Side-chain swaps in an antibody Fv modelled against a DUF2283 domain-containing protein

Target, a DUF2283 domain-containing protein from Planctomycetota: MKTIKILEKKENLDWDYDEDADVLYISIGEPTKAVSVDVGEGVIVRYSEEKGEVVGLTIIGVKEKTLSAIREKS

Starting Fv, numbered sequentially along each chain: VH: EVQLVESGGGLVQPGGSLRLSCAASGYTFEYYFTHWVRQAPGKGLEWIGGILSYLDRIIFSPKFKGRFTISADTSKNTAYLQMNSLRAEDTAVYYCARLDFDTLETYWGQGTLVTVSS VL: DIQMTQSPSSLSASVGDRVTITCRASSSKHLRYVHWYQQKPGKAPKLLIYSATVKQSGVPSRFSGSRSGTDFTLTISSLQPEDFATYYCQQRRSPLTFGQGTKVEIK

In silico complex, binder last:
């Protein structure tokens, strides 16, 4: 299986939640050249071709998605 | 190919209203914020707000909240900026843009000029 | 709200000069996503540097970005005639804010 390296080191994780925009940024390591991979529904993966690893995730609408899912279970 | 095209600019009198359109193509429109940015002649860039139609989420600069409204029609891949109670200082080129949050790609329209003058 | 204070507001320089433009953020929080744009007259802004230090594809090597705390710097190591433009920094935490711009004129 080809391994996409994500969270292999639990160091150098950074996250930031922009509450007004409802956007969660997750970053691994220092800023580096990457490509954006749109996986749909407001989820964007940042992938470093040079390093062969995921260097970040951006989740748009994270709170709204969570609330919608919880409310459907009720 | 990602493209954004603004339209609807023109001459309007103070106190009037105008609706600008931003037609998007080449991507899944509803999954990205569409932002509005303006630039008065000889002045800098000023962010107005943005819309993510997937979640019906609208974000605004506090300066413009109340006078301007932002909407979208996802069946037409189009965002709108409704401007009310226009003043001379609202004279500017208005851009729409897709400003990806984290890395990279910015896509801007060509801009549409709004002139507010008697 | 994070304000970006950009300096200088304008400068004149000769071809070959090193040019340095600075933005200072009003807050130390949420600053990973600061960008630099170039704008030529009559055109939309063009992204040069994202995340403070990473050059966009196709951007000449003479452009670089750096960060020290709340200070962000765009450097043009050897100014070329096509670099006549206005440069803006931008922070991406809502509400999005731009610096006021730096106009670079070639002597």
């Amino acid at each position: 299986m080809k391994t996409i390296k994500i969270l292999e080191k639990k160091e150098n994780l950074d996250w930031d939640y922009d509450e007004d925009a409802d956007v969660l940024y997750i970053s691994i390591g220092e800023p580096t050249k990457a490509v954006s991979v749109d996986v749909g529904e407001g989820v964007i993966v940042r992938y470093s071709e040079e390093k062969g690893e995921v260097v970040g995730l951006t989740i748009i609408g994270v709170k709204e998605k969570t609330l919608s899912a919880i409310r459907e279970k009720s | 190919e990602v493209q954004l095209v603004e339209s609807g600019g023109g001459l309007v009198q103070p106190g009037g209203s105008l609706r600008l359109s931003c037609a998007a193509s080449g991507y899944t429109f509803e999954y990205y914020f569409t932002h509005w940015v303006r630039q008065a002649p000889g002045k800098g860039l000023e962010w107005i707000g943005g819309i993510l139609s997937y979640l019906d989420r609208i974000i605004f600069s506090p300066k413009f909240k109340g006078r301007f409204t932002i909407s979208a029609d996802t069946s037409k891949n189009t965002a709108y900026l409704q401007m009310n109670s226009l003043r001379a200082e609202d004279t500017a080129v208005y851009y729409c843009a897709r400003l990806d949050f984290d890395t990279l790609e910015t896509y801007w329209g060509q801009g549409t000029l709004v002139t507010v003058s008697s | 709200d994070i304000q970006m204070t950009q300096s200088p507001s304008s400068l004149s320089a000769s071809v070959g000069d090193r040019v340095t433009i600075t933005c200072r953020a009003s807050s130390s929080k949420h600053l990973r996503y600061v960008h630099w744009y170039q704008q030529k007259p009559g055109k939309a802004p063009k992204l040069l540097i994202y995340s403070a230090t990473v050059k966009q594809s196709g951007v000449p090597s003479r452009f670089s970005g750096s960060r020290s705390g709340t200070d962000f710097t765009l450097t043009i190591s050897s100014l070329q005639p096509e670099d006549f433009a206005t440069y803006y920094c931008q922070q991406r935490r809502s509400p999005l804010t731009f610096g006021q711009g730096t106009k670079v004129e070639i002597k």

All structures and binding effects described here are computed, not measured.

1. Light-chain p.Ser94Lys is predicted to have essentially no effect on binding. In the starting design, which serves as the baseline, this CDR-L3 serine hydrogen-bonds to the target's Asp20 and, through its backbone, to Asp18. Lysine gives up these bonds and only grazes Asp20. The serine's bonds therefore seem dispensable, and a positive charge here brings no evident reward. The baseline stands.

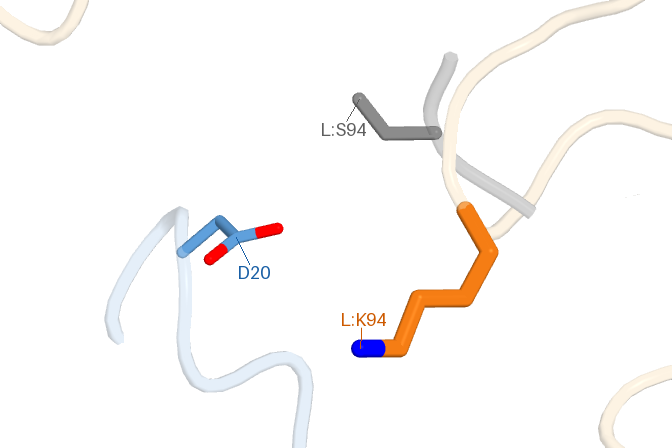
Light-chain p.Ser94Lys beside target Asp20, with the old side chain gray, the new one orange and the target blue. The close-ups each come from a single predicted structure, whose polar contacts are dashed; the text follows the consensus of the predictions, so the two can differ.

2. The light-chain p.Val54Arg variant is expected to keep roughly the affinity of the baseline. The CDR-L2 valine rests against the target loop formed by Pro31, Thr32 and Lys33, whereas arginine hydrogen-bonds to the backbone of Pro31. Trading packing for a polar contact appears to come out even, and the swap is not adopted.

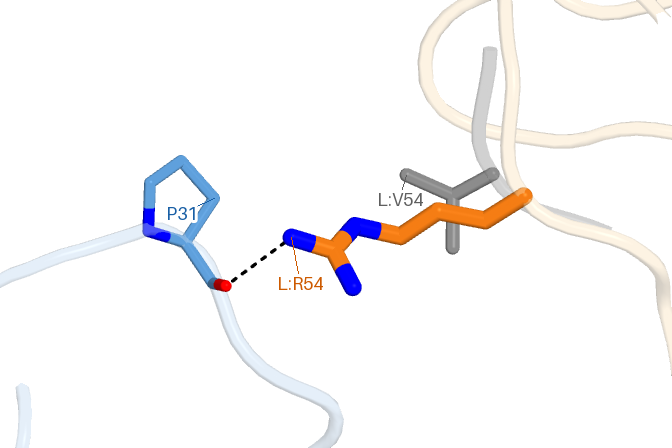
Light-chain p.Val54Arg with target Pro31.

3. The predicted verdict on light-chain p.Arg93Asn/p.Ser94Pro is greatly reduced binding. In the baseline, Arg93 of CDR-L3 forms salt bridges with the target's Asp16 and Asp18 and hydrogen-bonds to the backbone of Tyr17. The candidate cannot be placed reliably on the target, so its contacts are unknown. Asparagine removes the charge that complements this acidic strand, while proline restricts the loop and lacks a backbone NH. Either could be responsible, and both are discarded.

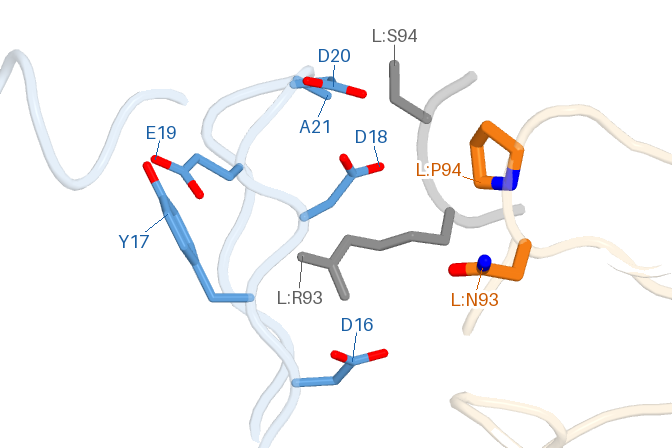
Light-chain p.Arg93Asn/p.Ser94Pro with the target stretch from Asp16 to Ala21.

4. Heavy-chain p.Phe101Asn weakens predicted binding. The CDR-H3 phenylalanine lies against the target's Tyr25 and Ile60; asparagine retains only Tyr25, and the Fv shifts on the target. A plausible reading is that a polar amide is poorly suited to this largely hydrophobic surface, where it sheds water for little return. Phenylalanine stays.

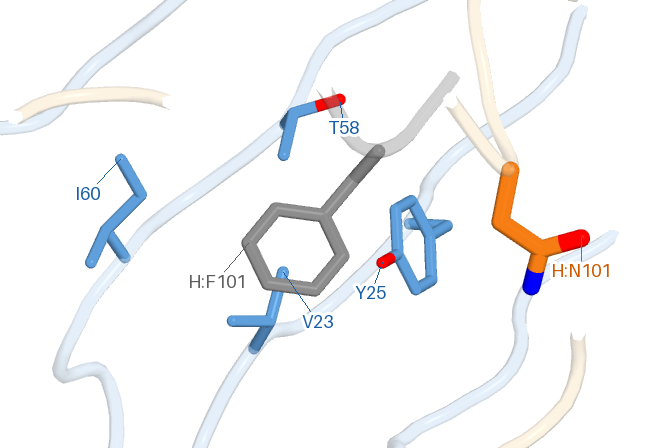
Heavy-chain p.Phe101Asn among target Val23, Tyr25, Thr58 and Ile60.

5. The variant combining heavy-chain p.Tyr32Leu with light-chain p.Tyr50Gly is expected to lose affinity for the target. Heavy-chain Tyr32, in CDR-H1, hydrogen-bonds to the target's Asp38 and leans on Ile44, while the light-chain framework residue Tyr50 only skims target residues 32 to 34. Neither replacement holds a lasting contact. The heavy-chain tyrosine has more to lose, but glycine could also loosen the framework, so the cause remains open. Neither swap is kept.

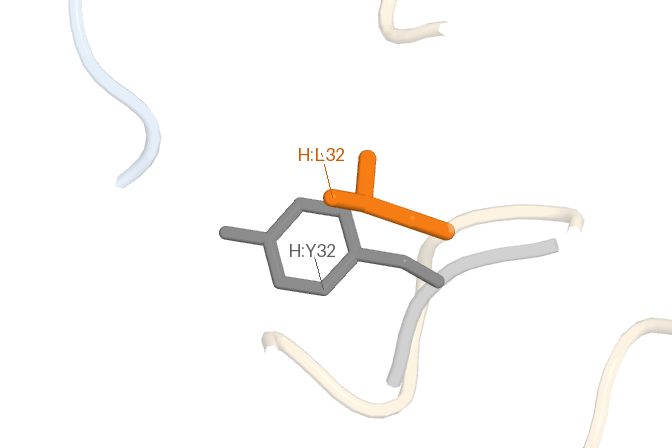
Heavy-chain p.Tyr32Leu, with no target residue near enough to be drawn.

6. For heavy-chain p.Arg57Thr, the computed verdict is reduced binding. This CDR-H2 arginine reaches into an acidic turn of the target, hydrogen-bonding to the backbone of Glu19 and Asp20 and lying against Ala21 and Asp22. Threonine touches only Ala21. It probably lacks both the length to reach the backbone carbonyls and the charge to complement the turn, and arginine is retained.

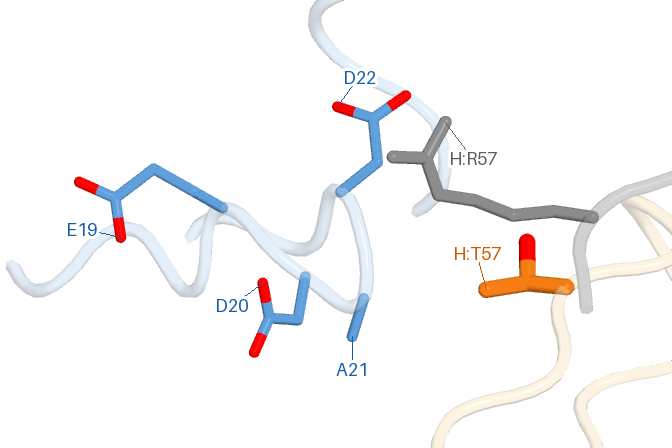
Heavy-chain p.Arg57Thr at the target turn from Glu19 to Asp22.

7. Light-chain p.Arg32Gln/p.Arg93Asp is predicted to weaken binding. Arg32, in CDR-L1, hydrogen-bonds to the target's Ser27 and the backbone of Gly29 and packs against Pro31, whereas glutamine merely brushes Asp14. At light-chain position 93, aspartate replaces the salt bridges with a negative charge close to the target's Asp16 and Asp18. Repulsion is a likely contributor, although it cannot be separated from the loss of the CDR-L1 contacts. The baseline is unchanged.

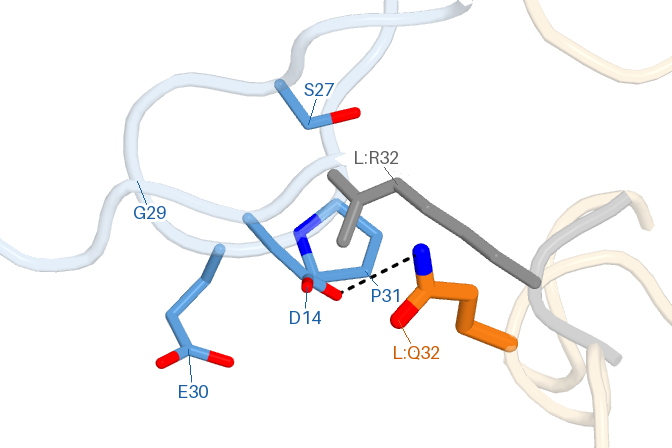
Light-chain p.Arg32Gln with target Asp14, Ser27, Gly29, Glu30 and Pro31.

8. The heavy-chain p.Phe33Ala/p.Phe101Pro variant should, by prediction, keep about the affinity of the baseline. Alanine in CDR-H1 gives up the phenylalanine's contacts with target Ala21 and Ile60, and proline in CDR-H3 keeps Tyr25 but also loses Ile60. The contacts do not explain this tolerance. They do suggest that losing Ile60 is not the whole cost in candidate 4, and that nonpolar character may matter more than ring size at heavy-chain position 101. The pair is not carried forward.

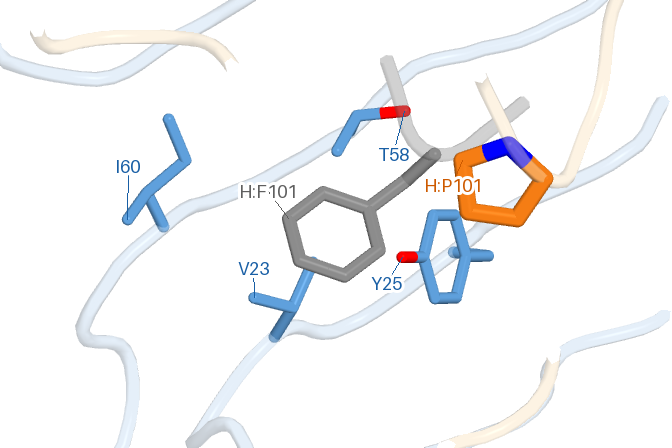
Heavy-chain p.Phe101Pro among target Val23, Tyr25, Thr58 and Ile60.

9. The predicted verdict on heavy-chain p.Tyr31Leu/p.Leu55Asn is greatly improved binding. In CDR-H1, Tyr31 lies on the target's Gly40 and Glu41, whereas leucine settles against Ser36 and Asp38. In CDR-H2, Leu55 touches target Gly61 and Glu64, whereas asparagine meets Ile60. The Fv also shifts: heavy-chain Tyr32 exchanges its hydrogen bond with target Asp38 for one with the backbone of Ser36, and heavy-chain Tyr54 gains a bond to the backbone of target Gly42. The benefit may come from this reseating, and cannot be assigned to either swap alone. The pair becomes the baseline.

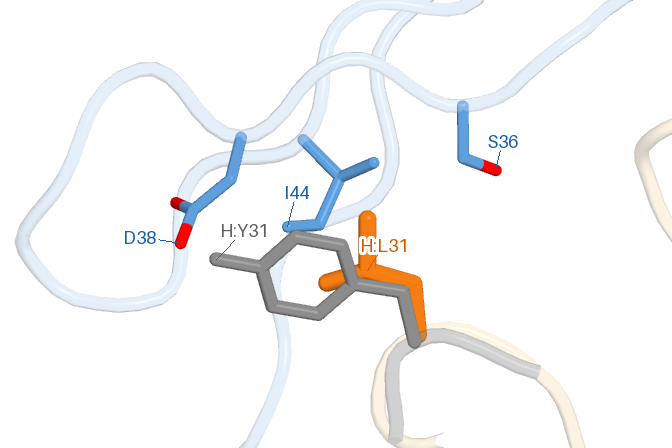
Heavy-chain p.Tyr31Leu with target Ser36, Asp38 and Ile44.

10. Heavy-chain p.Leu31Asp weakens binding in the model. Where leucine packs against the target's Ser36 and Asp38, aspartate brings a like charge close to Asp38. The Fv moves again, and the bonds that heavy-chain Tyr32 and Tyr54 have just gained to the target backbone disappear. Repulsion plausibly undoes the arrangement reached in candidate 9, and leucine stays.

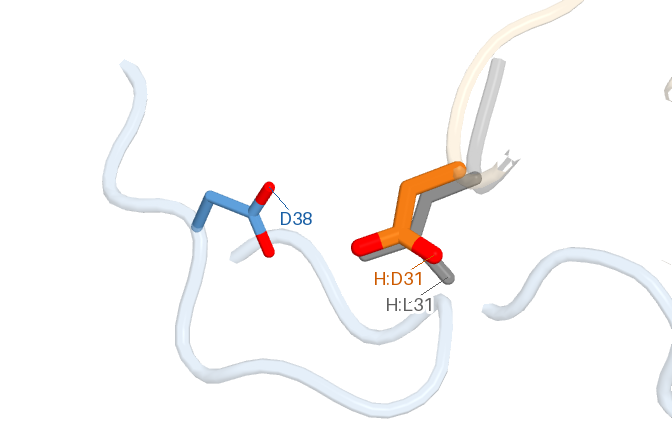
Heavy-chain p.Leu31Asp beside target Asp38.

11. The heavy-chain p.Tyr32Thr/p.Leu52Phe variant is expected to lose much of its affinity for the target. Threonine makes none of the tyrosine's contacts with target Ser36. Phenylalanine in CDR-H2 still meets target Ile60, as leucine does, but the neighbouring heavy-chain Tyr54 and Asn55 lose touch with that residue. The loss could reflect a missing anchor in CDR-H1, crowding by the larger ring, or both. Neither swap is retained.

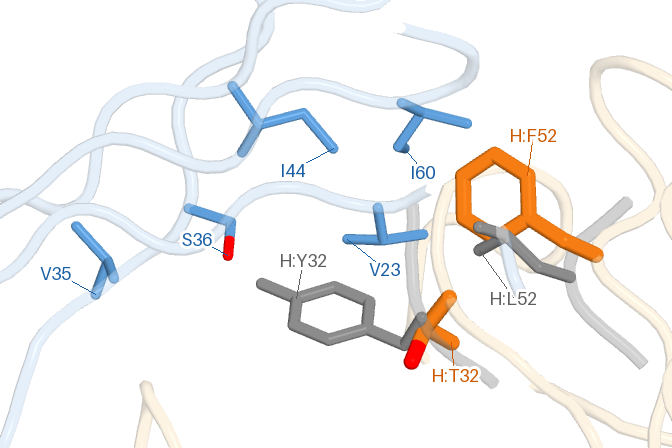
Heavy-chain p.Tyr32Thr/p.Leu52Phe with target Val23, Val35, Ser36, Ile44 and Ile60.

12. For light-chain p.Val54Tyr, the computed verdict is improved binding. In the current baseline, valine no longer keeps a stable contact with the target. Tyrosine hydrogen-bonds to the target's Glu30 and packs against Pro31, probably because its ring spans the gap and offers the flat face that proline favors. The arginine of candidate 2 reaches the same loop without benefit, though from an earlier baseline. Tyrosine is carried forward.

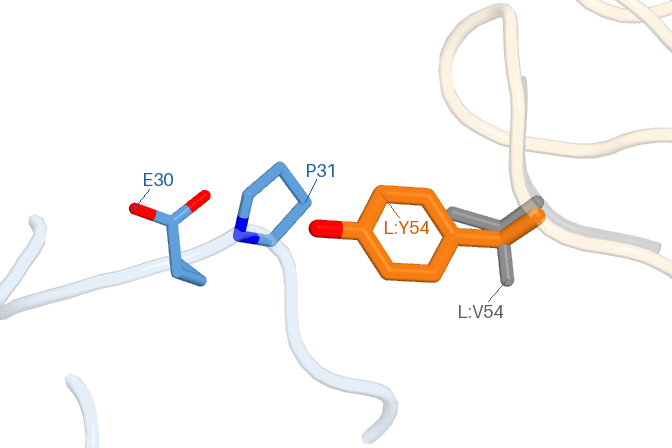
Light-chain p.Val54Tyr with target Glu30 and Pro31.

13. Heavy-chain p.Ile58Thr/p.Thr103Ser is predicted to improve binding. Position 58, in CDR-H2, goes from no regular contact to a faint one with target Asp20. In CDR-H3, serine preserves the threonine's main-chain hydrogen bond with target Ala34 but drops its packing on Ala34 and Arg46. Nearby, the heavy-chain Asp102 backbone gains a bond to target Arg46 and heavy-chain Leu104 meets target Lys33; light-chain Arg32 also regains its bond to target Ser27. A smaller side chain may let CDR-H3 settle better, but neither swap is tested alone. Both enter the baseline.

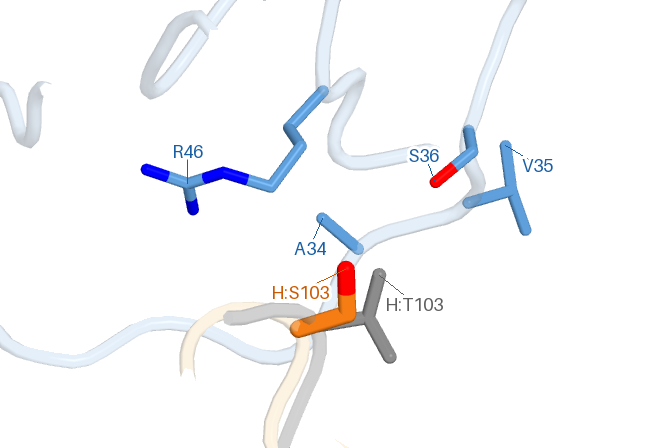
Heavy-chain p.Thr103Ser with target Ala34, Val35, Ser36 and Arg46.

14. The light-chain p.His30Asn/p.Lys55Leu variant is expected to keep approximately the baseline's affinity. Asparagine in CDR-L1 loses the histidine's hydrogen bond to target Asp16, while position 55 in CDR-L2 has no persistent contact as either lysine or leucine. Light-chain Arg32 now forms a salt bridge with Asp16, which may compensate for the lost bond. The baseline stands.

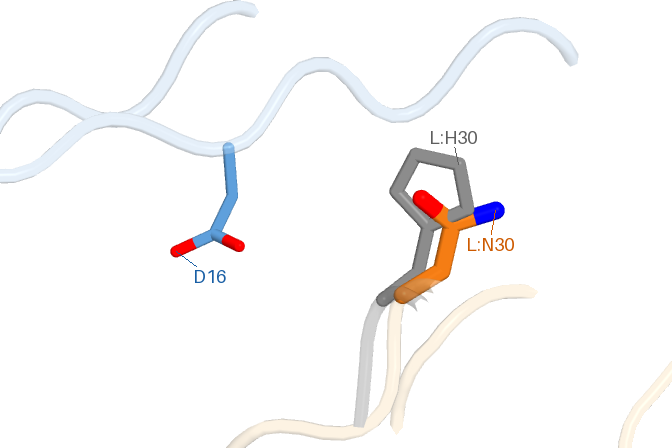
Light-chain p.His30Asn beside target Asp16.

15. The predicted verdict on heavy-chain p.Ser103Lys with light-chain p.Arg32Asn is reduced binding. Lysine packs against the target's Ala34, Ser36 and Arg46 and hydrogen-bonds to Ser36, but the serine's main-chain bond with Ala34 is gone. Asparagine loses the arginine's bond to target Ser27. The added contacts evidently do not offset these losses, and a positive charge beside Arg46 may carry its own cost. Both swaps are set aside.

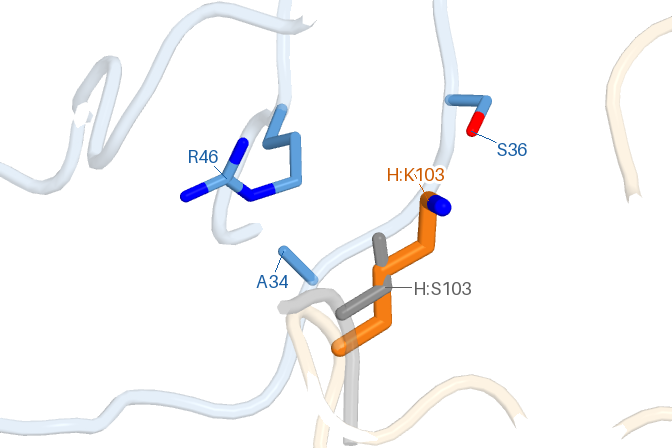
Heavy-chain p.Ser103Lys with target Ala34, Ser36 and Arg46.

16. Heavy-chain p.Leu31Thr with light-chain p.Arg32Tyr weakens predicted binding. Threonine touches the target's Ile44 in place of Ser36 and Asp38, and tyrosine makes no lasting contact where arginine bonds to target Ser27. Light-chain His30 also loses its bond to target Asp16. As in candidates 7 and 15, a loss accompanies the removal of light-chain Arg32, yet a second swap again clouds the attribution. The baseline is kept.

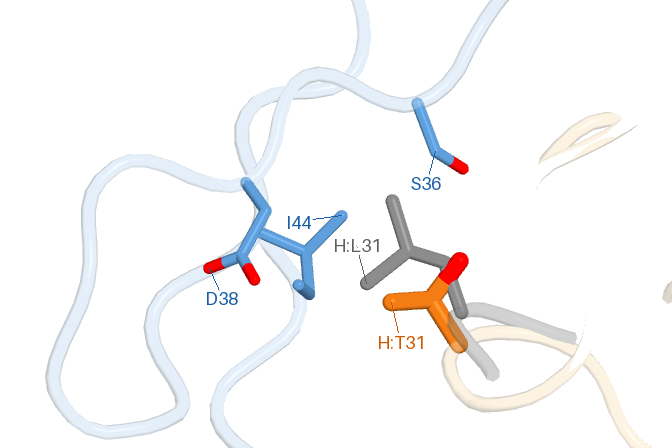
Heavy-chain p.Leu31Thr with target Ser36, Asp38 and Ile44.

17. The variant pairing heavy-chain p.Tyr32Arg with light-chain p.Tyr33Lys is expected to lose affinity for the target. Arginine still hydrogen-bonds to target Ser36 but lacks the tyrosine's packing there. In CDR-L1, lysine abandons the ring's contact with target Pro31 and scarcely reaches Ser27. Heavy-chain Tyr54 also lets go of target Asp38. Flexible, charged side chains seem poor substitutes for at least one of these rings, and neither swap is adopted.

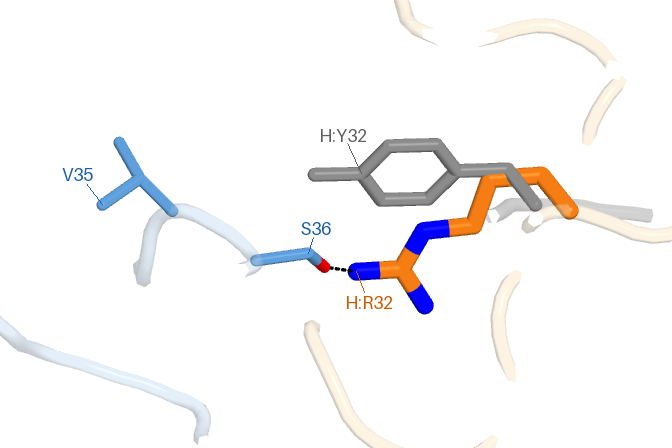
Heavy-chain p.Tyr32Arg with target Val35 and Ser36.

The best design overall is candidate 13, carrying heavy-chain p.Tyr31Leu/p.Leu55Asn/p.Ile58Thr/p.Thr103Ser and light-chain p.Val54Tyr. It is predicted to bind far better than the starting Fv, through a confidently modelled interface.

Final Fv: VH: EVQLVESGGGLVQPGGSLRLSCAASGYTFELYFTHWVRQAPGKGLEWIGGILSYNDRTIFSPKFKGRFTISADTSKNTAYLQMNSLRAEDTAVYYCARLDFDSLETYWGQGTLVTVSS VL: DIQMTQSPSSLSASVGDRVTITCRASSSKHLRYVHWYQQKPGKAPKLLIYSATYKQSGVPSRFSGSRSGTDFTLTISSLQPEDFATYYCQQRRSPLTFGQGTKVEIK

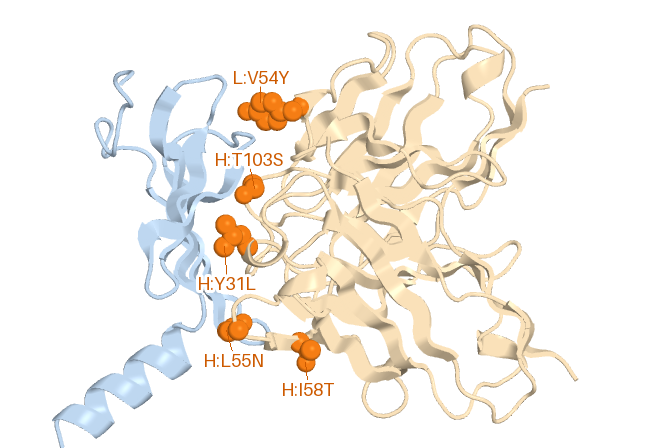
The final complex, with the target pale blue, the binder pale orange and the side chains that differ from the start as orange spheres.

The predictions favor a binder that meets the target's acidic stretch from Asp16 to Asp22 with long, positively charged side chains. Heavy-chain Arg57 binds the backbone of the turn and is supported by a single swap, while light-chain Arg93 pairs with Asp16 and Asp18. Light-chain Arg32, at target Ser27, also appears worth keeping, although both light-chain arginines are tested only alongside other swaps.

Around the target's Ser36 and Asp38, the favored arrangement is leucine at heavy-chain 31 and tyrosine at heavy-chain 32, with heavy-chain Tyr54 bonding to Asp38 and Gly42. Target Ile60 is covered by heavy-chain Leu52, Tyr54 and Asn55, and target Tyr25 appears to prefer a nonpolar partner at heavy-chain 101. A small residue at heavy-chain 103 accompanies main-chain pairing with target Ala34, flanked by salt bridges from heavy-chain Asp102 to target Arg46 and from heavy-chain Glu105 to target Lys33, both untested. Target Pro31 suits aromatic rings, notably tyrosine at light-chain 54, whose packing persists in the final model although its Glu30 bond does not.

The predictions argue against negative charge facing the target's Asp38, and probably Asp16 and Asp18, against asparagine at heavy-chain 101, and against shortening heavy-chain Arg57. With less certainty, they also disfavor replacing heavy-chain Tyr32, adding bulk at heavy-chain 52, or placing lysine beside the target's Arg46.